# Nanobody design against a 1,4-dihydroxy-2-naphthoyl-CoA hydrolase

Target, from Ectothiorhodospira mobilis: MSAPWQRPIPPQGLDHLIPGTLMEALGIRILGVEGDTLSGTLPVDRRTRQPFGLLHGGASVALAETLGSLAAWLACPEGCVPAGLEINASHLRAVSEGTVTGHARPVRLGRRHQVWTVEIMDEAGRAVCTCRLTVAIQPQRD

Starting nanobody (VHH): DVQLQASGGGSVQAGGSLRLSCVASQNIYNMYSTGWYRQVPGSQRERVALIIGDYAQYAGSVEGRFTISRDNAKNSIYLQMNNLKPEDSAVYYCRADSFRSYWGQGTQVTVSS

The site on the hydrolase included a proline-rich loop (Arg7 to Gln12), helical residues Leu14, His16, Leu17, Trp73 and Leu74, loop residue Glu78, strand residues Val81 and Pro82, and a tail (Gln140 to Asp142). The nanobody's CDR1 faced the helices, CDR2 the prolines, and CDR3 the region from Trp73 to the tail.

Every statement about binding rests on a computed assessment of a modelled structure, and nothing was measured. Numbering is sequential along each chain, without an antibody scheme. All mutations were made in the binder, on the best design so far, called the parent.

## 1. p.Ile52Met/p.Gln57Ser

The predicted affinity with p.Ile52Met/p.Gln57Ser roughly equalled that of the parent, the starting nanobody, which was kept. In CDR2, Met52 lay against target Pro8 and Pro10 as isoleucine had, while the shorter Ser57 lost glutamine's contact with Pro8. That contact was apparently dispensable here.

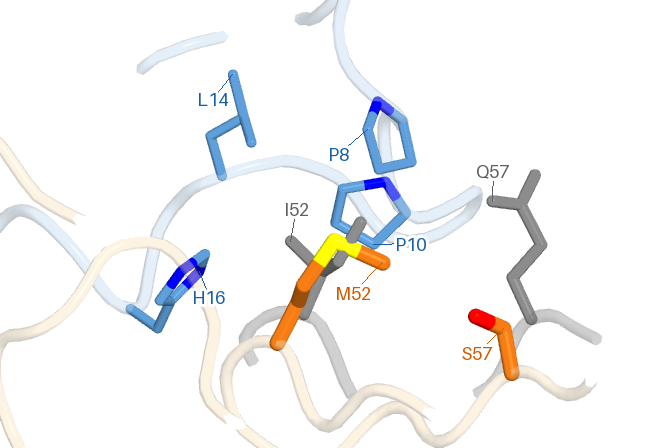
The p.Ile52Met/p.Gln57Ser mutations near target Pro8 and Pro10, with old side chains gray, new ones orange and target residues blue. In every panel, a dashed line is a polar contact in that particular model; the discussion ignores those that don't recur across predictions.

## 2. p.Tyr32Trp/p.Ser98Arg

The p.Tyr32Trp/p.Ser98Arg design was flagged for a large predicted affinity loss and dropped. In the parent, CDR1 Tyr32 nestled among target Leu14, Leu17, Trp73 and Leu74 and hydrogen-bonded to the Pro8 backbone, while CDR3 Ser98 bonded through its backbone to target Gln140. Either larger replacement might have crowded the interface, but the variant could not be placed reliably.

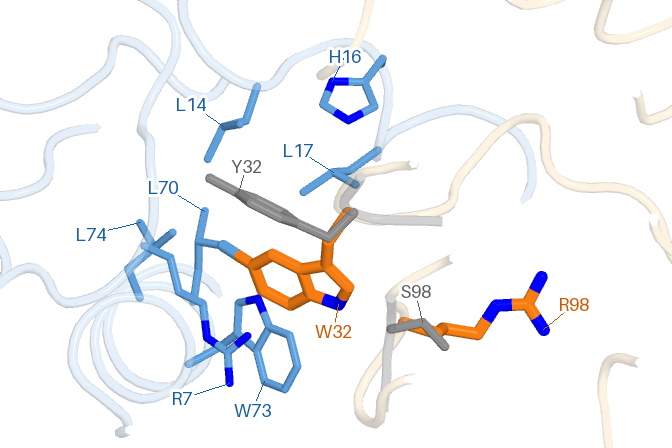
The p.Tyr32Trp/p.Ser98Arg mutations with target Leu14, Leu17, Trp73 and Leu74.

## 3. p.Ser98Thr/p.Arg100Lys

For p.Ser98Thr/p.Arg100Lys, the predicted consequence for complex formation was little difference, and the parent stayed. Thr98 only grazed target Trp73. Lys100 rested against target Gln140, giving up arginine's hydrogen bond to the Asp142 backbone and its unfavorable closeness to the positive Arg141. Salt bridges from binder Arg47 and Asp97 were lost, perhaps offset by new backbone hydrogen bonds from Phe99 and Ser101.

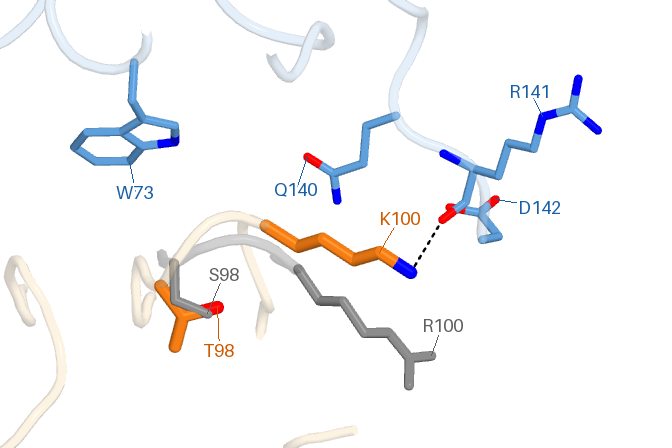
The p.Ser98Thr/p.Arg100Lys mutations with target Trp73, Gln140, Arg141 and Asp142.

## 4. p.Tyr55Trp/p.Phe99Trp

The binder with p.Tyr55Trp/p.Phe99Trp was predicted to outbind the parent and replaced it. In CDR2, Trp55 extended tyrosine's coverage of target Pro10 and Pro11 to Pro8 and Ile9. In CDR3, Phe99 had touched only target Val81, whereas Trp99 also reached Trp73 and Pro82 and hydrogen-bonded to the Pro82 backbone. Broad indole rings plausibly suited both nonpolar patches, although neither mutation was tested alone.

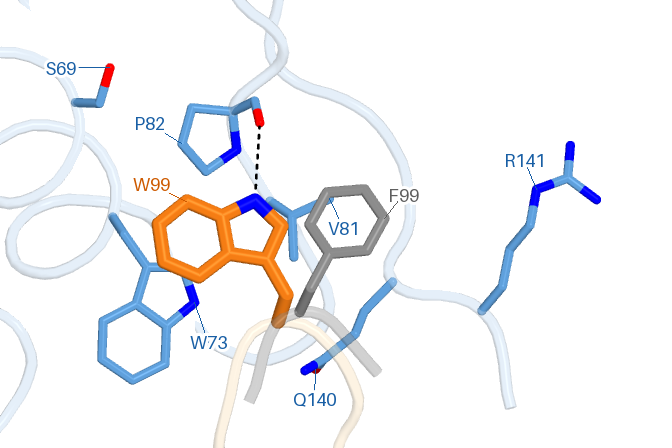
The p.Phe99Trp mutation with target Trp73, Val81 and Pro82.

## 5. p.Tyr32His/p.Arg95Glu/p.Ser101Gly

The affinity expected from p.Tyr32His/p.Arg95Glu/p.Ser101Gly trailed far behind the parent's, and the design was discarded. No dependable complex emerged. Histidine offered less nonpolar surface than Tyr32, and Glu95 put a negative charge where CDR3 Arg95 had formed a salt bridge with target Glu78. Both seemed likelier causes than losing Ser101, which had only skimmed the target's tail.

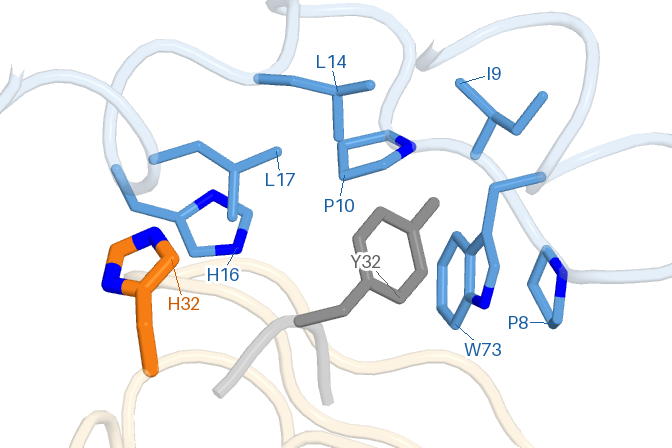
The p.Tyr32His mutation laid onto the parent's pose, with target Pro8, Leu14, Leu17 and Trp73.

## 6. p.Tyr32Glu/p.Ile52Tyr/p.Arg100Lys

The models flagged p.Tyr32Glu/p.Ile52Tyr/p.Arg100Lys for a steep drop in affinity, so the parent was retained. The binding arrangement was uncertain. Glu32 would have brought a charge among the target's leucines, and Tyr52 added bulk where isoleucine had met Pro8 and Pro10. Lys100, tolerated in design 3, was the weaker suspect.

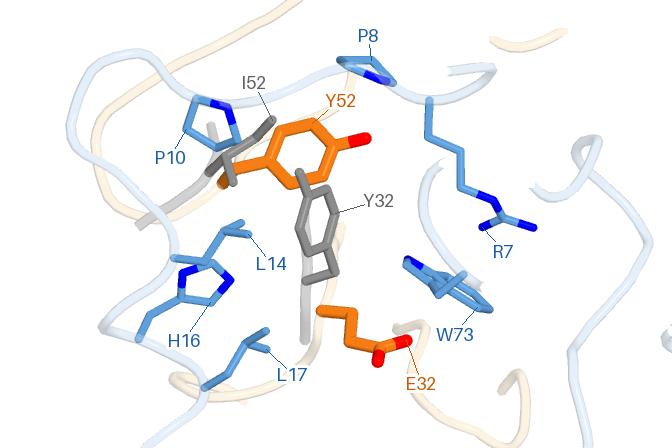
The p.Tyr32Glu/p.Ile52Tyr mutations with target Pro8, Pro10, Leu17 and Trp73.

## 7. p.Tyr32Phe/p.Gly53Trp/p.Arg95Pro

With p.Tyr32Phe/p.Gly53Trp/p.Arg95Pro, the computed consequence was a large loss in binding, and the design was set aside without a credible pose. Phe32 lacked the hydroxyl for bonding to the target's Pro8 backbone, and Trp53 put a large ring where CDR2 glycine had brushed target His16. Pro95 could not pair with target Glu78 and might have distorted CDR3. The hydroxyl's own value therefore remained unknown.

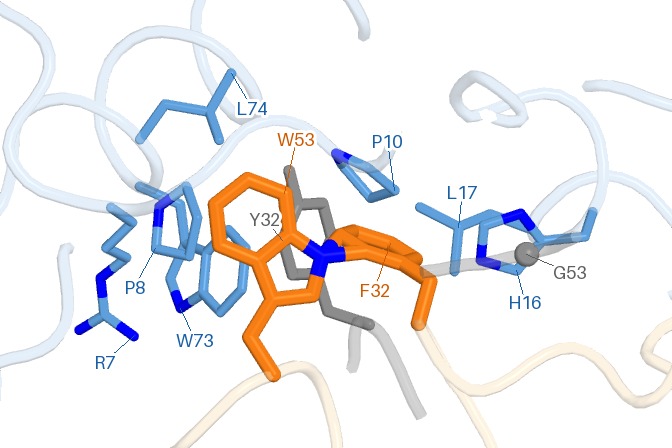
The p.Tyr32Phe/p.Gly53Trp mutations with target Pro8, His16, Leu17 and Trp73.

## 8. p.Tyr32Thr/p.Leu50Phe/p.Trp99Glu

The binder with p.Tyr32Thr/p.Leu50Phe/p.Trp99Glu was predicted to underperform the parent badly and was not kept. Its position on the target was unresolved. Small Thr32 and charged Glu99 removed the aromatic rings that had met target Trp73, probably sacrificing much nonpolar contact. Phe50 also enlarged a CDR2 side chain that had sat against target Pro8.

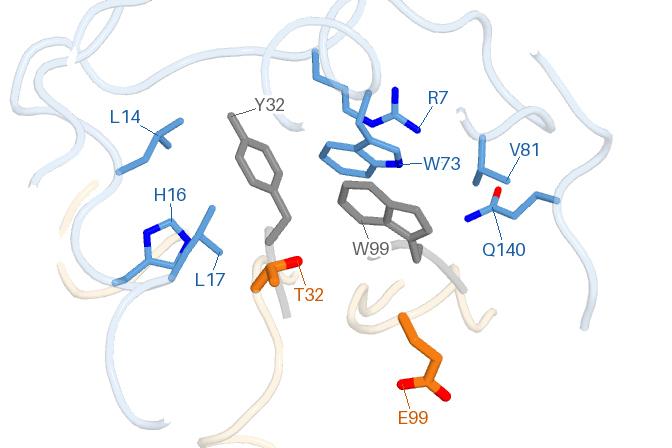
The p.Tyr32Thr/p.Trp99Glu mutations laid onto the parent's pose, with target Leu17, Trp73 and Val81.

## 9. p.Tyr32Arg/p.Asp54Asn

The predicted affinity with p.Tyr32Arg/p.Asp54Asn fell far below the parent's, and the design was dropped. No trustworthy pose was obtained. CDR2 Asp54 had hardly reached target Gln12, and asparagine is similar in shape. Suspicion thus fell on Arg32, which would have carried a positive charge into a nonpolar pocket beside target Arg7.

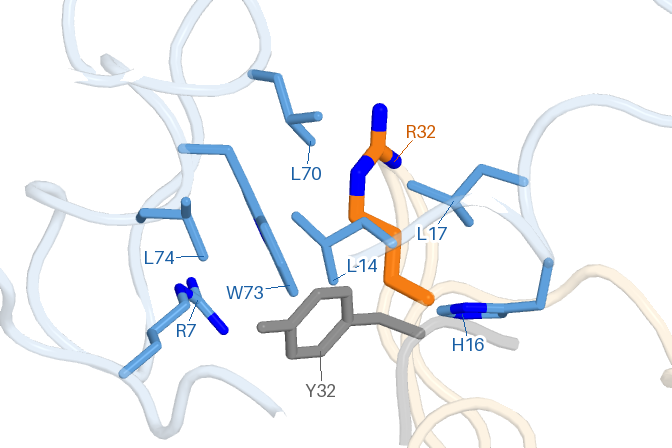
The p.Tyr32Arg mutation with target Arg7, Leu14, Leu17 and Trp73.

## 10. p.Tyr32Ile/p.Asp97Tyr

The p.Tyr32Ile/p.Asp97Tyr design was flagged for a major predicted affinity loss and left behind, with its placement in doubt. Ile32 stayed hydrophobic but lacked tyrosine's reach and hydroxyl. In CDR3, Tyr97 removed the negative charge that had paired with target Arg7. Either change could have been responsible.

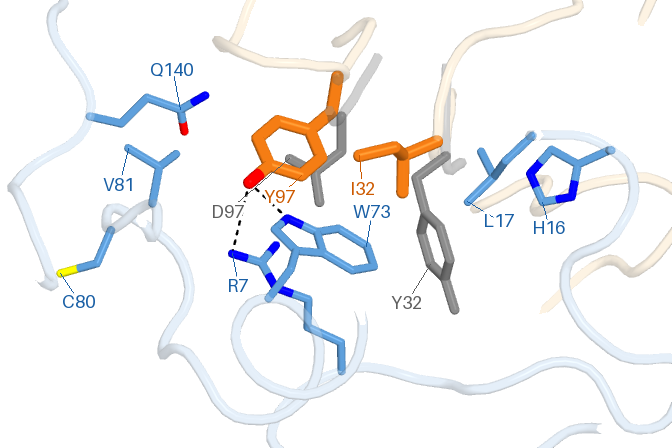
The p.Tyr32Ile/p.Asp97Tyr mutations with target Arg7, Leu17 and Trp73.

## 11. p.Thr34Val/p.Ser98Gly

For p.Thr34Val/p.Ser98Gly, modelling showed about the same binding, and the parent stayed. CDR1 position 34 made no lasting target contact as either residue. Gly98 shifted serine's backbone hydrogen bond from target Gln140 to Trp73, suggesting that no side chain was needed there. Binder Trp99 lost its bond to the Pro82 backbone without evident net cost.

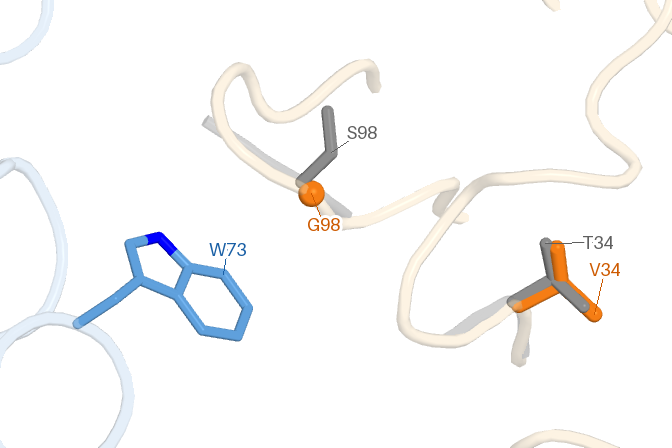
The p.Thr34Val/p.Ser98Gly mutations with target Trp73.

## 12. p.Tyr32Arg/p.Trp55Arg/p.Ser101Gly

The binder with p.Tyr32Arg/p.Trp55Arg/p.Ser101Gly was expected to bind far more weakly than the parent and was discarded. The model settled on no reliable arrangement. Arginines replaced the rings that had filled the target's helical pocket and covered Pro8 to Pro11, probably a poor match for both nonpolar surfaces. Gly101 removed only a marginal contact with the tail.

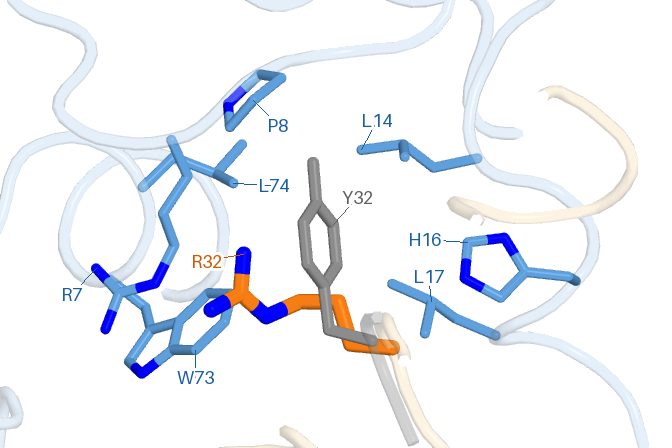
The p.Tyr32Arg mutation laid onto the parent's pose, with target Arg7, Leu14, Leu17 and Trp73.

## 13. p.Gly53Asp/p.Ser101Thr

The computed affinity with p.Gly53Asp/p.Ser101Thr was about level with that of the parent, which was kept. Asp53 made fuller contact with target His16 than glycine had, and Thr101 gained a backbone hydrogen bond to target Gln140 while binder Ser98 lost its own. Further hydrogen bonds appeared nearby without a net benefit, perhaps because exposed polar groups bond equally well with water.

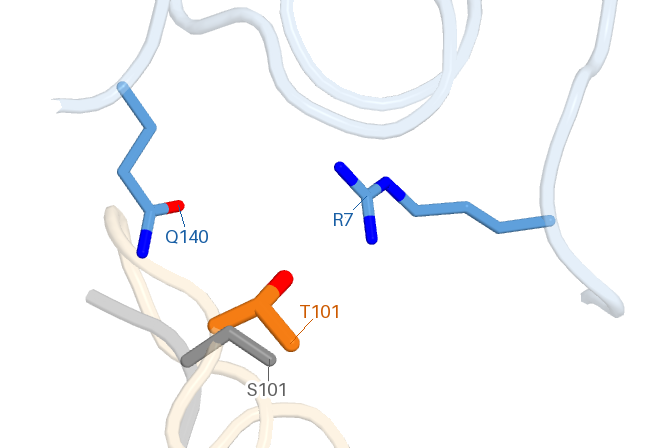
The p.Ser101Thr mutation with target Arg7 and Gln140.

## 14. p.Tyr32Met/p.Ser98Asp

The p.Tyr32Met/p.Ser98Asp design was flagged for a predicted affinity loss and was not carried forward. Met32 retained target Leu17 and Trp73 and reached Leu70, but lost Arg7, Leu14, Leu74 and the hydrogen bond to Pro8. Asp98 only grazed Trp73, and binder Asp97 lost its salt bridge to Arg7. Flexible, nonpolar methionine seemed a partial substitute for tyrosine.

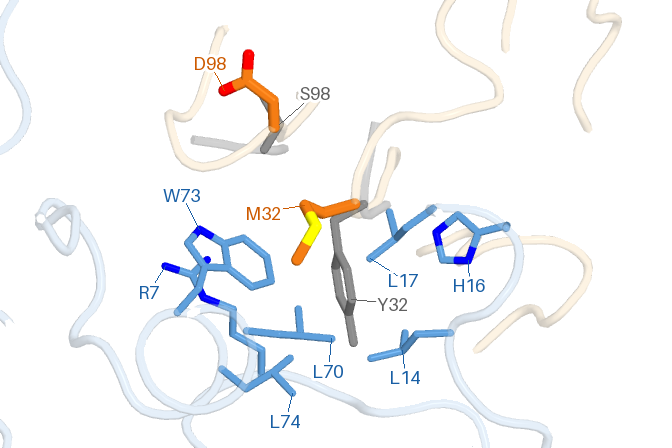
The p.Tyr32Met/p.Ser98Asp mutations with target Leu14, Leu17, Leu70 and Trp73.

## 15. p.Tyr32Ile/p.Gln57Gly/p.Ser98Asn

With p.Tyr32Ile/p.Gln57Gly/p.Ser98Asn, the predicted effect on complex formation was a large loss, so the parent stood. Ile32 kept the backbone bond to target His16 but otherwise touched only Leu17 and Trp73. Gly57 lost target Pro8, and Asn98 bonded through its backbone to Trp73 instead of Gln140. Binder Trp55 and Trp99 also shed contacts, suggesting a looser fit throughout.

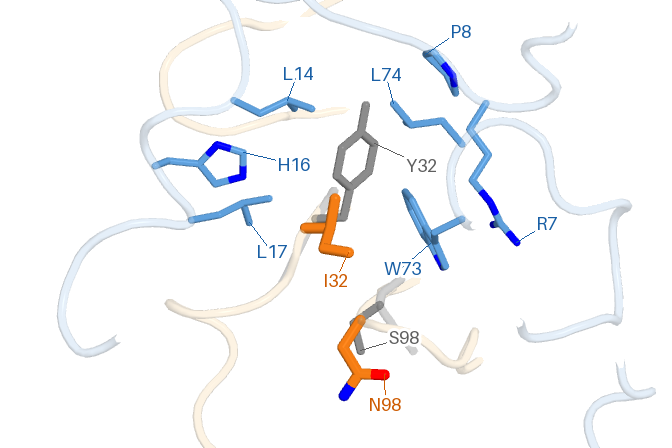
The p.Tyr32Ile/p.Ser98Asn mutations with target Pro8, His16, Leu17 and Trp73.

## 16. p.Tyr32Lys/p.Ser101Thr

The binder with p.Tyr32Lys/p.Ser101Thr was predicted to fall far short of the parent and was dropped. Lys32 touched only target Leu17 and Trp73, losing tyrosine's hydrogen bonds, and binder Arg47 and Gln57 came away from target Pro8. Thr101 bonded to Gln140 as in design 13, where it had been tolerated, which pointed to lysine as the likely cause.

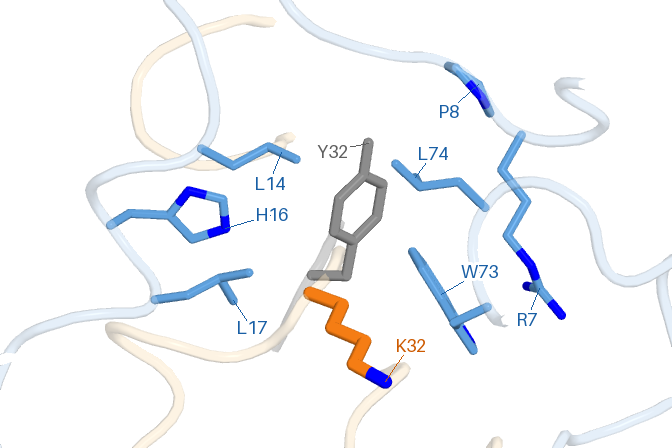
The p.Tyr32Lys mutation with target Pro8, His16, Leu17 and Trp73.

## 17. p.Ala56Ile/p.Gln57Leu/p.Arg100Trp

The predicted affinity with p.Ala56Ile/p.Gln57Leu/p.Arg100Trp exceeded the parent's, and this design became the new parent. Ile56, like alanine, made no consistent target contact, while Leu57 met target Pro8 with a nonpolar side chain in place of glutamine. Trp100 traded arginine's hydrogen bond to the Asp142 backbone for contact with target Val81 and Gln140, as binder Trp99 released Val81. Added hydrophobic contact plausibly helped, but the mutations' contributions were not separated.

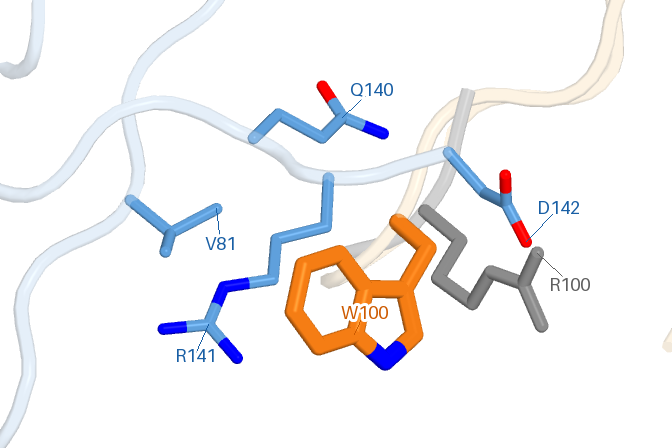
The p.Arg100Trp mutation with target Val81, Gln140 and Asp142.

## 18. p.Gly53Glu/p.Trp55His/p.Leu57Tyr

The models flagged p.Gly53Glu/p.Trp55His/p.Leu57Tyr for reduced affinity, and the parent was retained. Glu53 hydrogen-bonded to the target's His16 backbone but sat near the like-charged Asp15. His55 touched only Pro10, where tryptophan had spanned Pro8 to Pro11, and Tyr57 preserved the Pro8 contact. Charge repulsion and the smaller ring at 55 probably outweighed the added bonding.

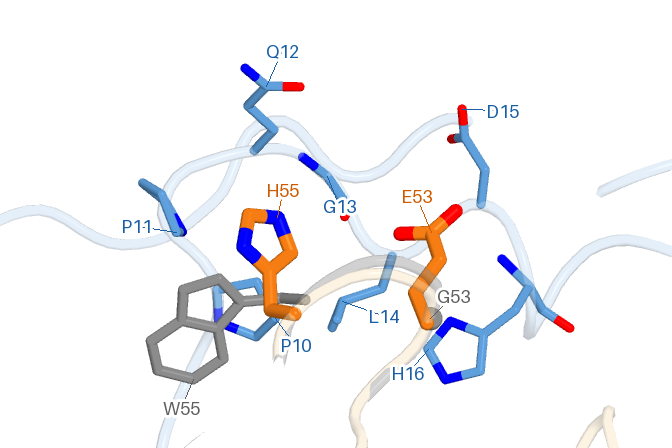
The p.Gly53Glu/p.Trp55His mutations with target Pro10, Pro11, Asp15 and His16.

## Final design and what the predictions favor

Design 17 was the best overall, with a confidently modelled interface and stronger predicted binding than the start. It carried p.Tyr55Trp/p.Ala56Ile/p.Gln57Leu/p.Phe99Trp/p.Arg100Trp.

Final nanobody: DVQLQASGGGSVQAGGSLRLSCVASQNIYNMYSTGWYRQVPGSQRERVALIIGDWILYAGSVEGRFTISRDNAKNSIYLQMNNLKPEDSAVYYCRADSWWSYWGQGTQVTVSS

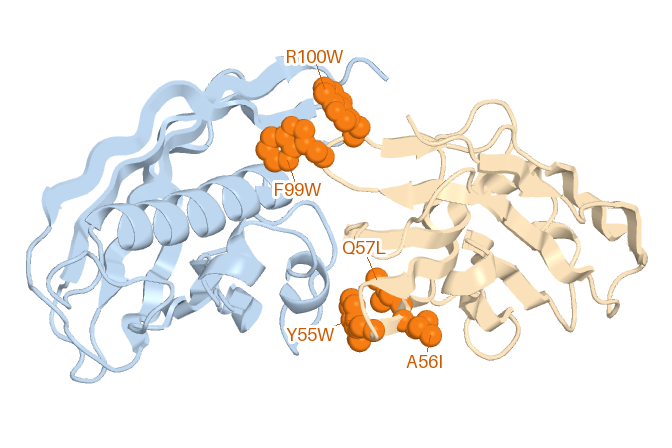
The final complex, with the target pale blue, the binder pale orange and side chains that differ from the start as orange spheres.

The predictions favored keeping binder Tyr32, whose ring filled the pocket of target Leu14, Leu17, Trp73 and Leu74 while it hydrogen-bonded to the Pro8 backbone. Every design that replaced it fared worse, although each also carried other mutations.

Around that anchor they favored broad nonpolar side chains: Trp55, supported by Leu50, Ile52 and Leu57, over the target's proline-rich loop, and Trp99 and Trp100 across target Trp73, Val81, Pro82 and Gln140. Binder Arg95 and Asp97 supplied opposite charges for target Glu78 and Arg7. Positions 34, 98 and 101 tolerated modest changes, and extra hydrogen bonds at the rim brought no clear predicted gain.

The models argued against replacing Tyr32 and, less firmly, against shrinking or charging the tryptophans at 55 and 99, removing the charges at 95 and 97, or bringing an acid close to target Asp15.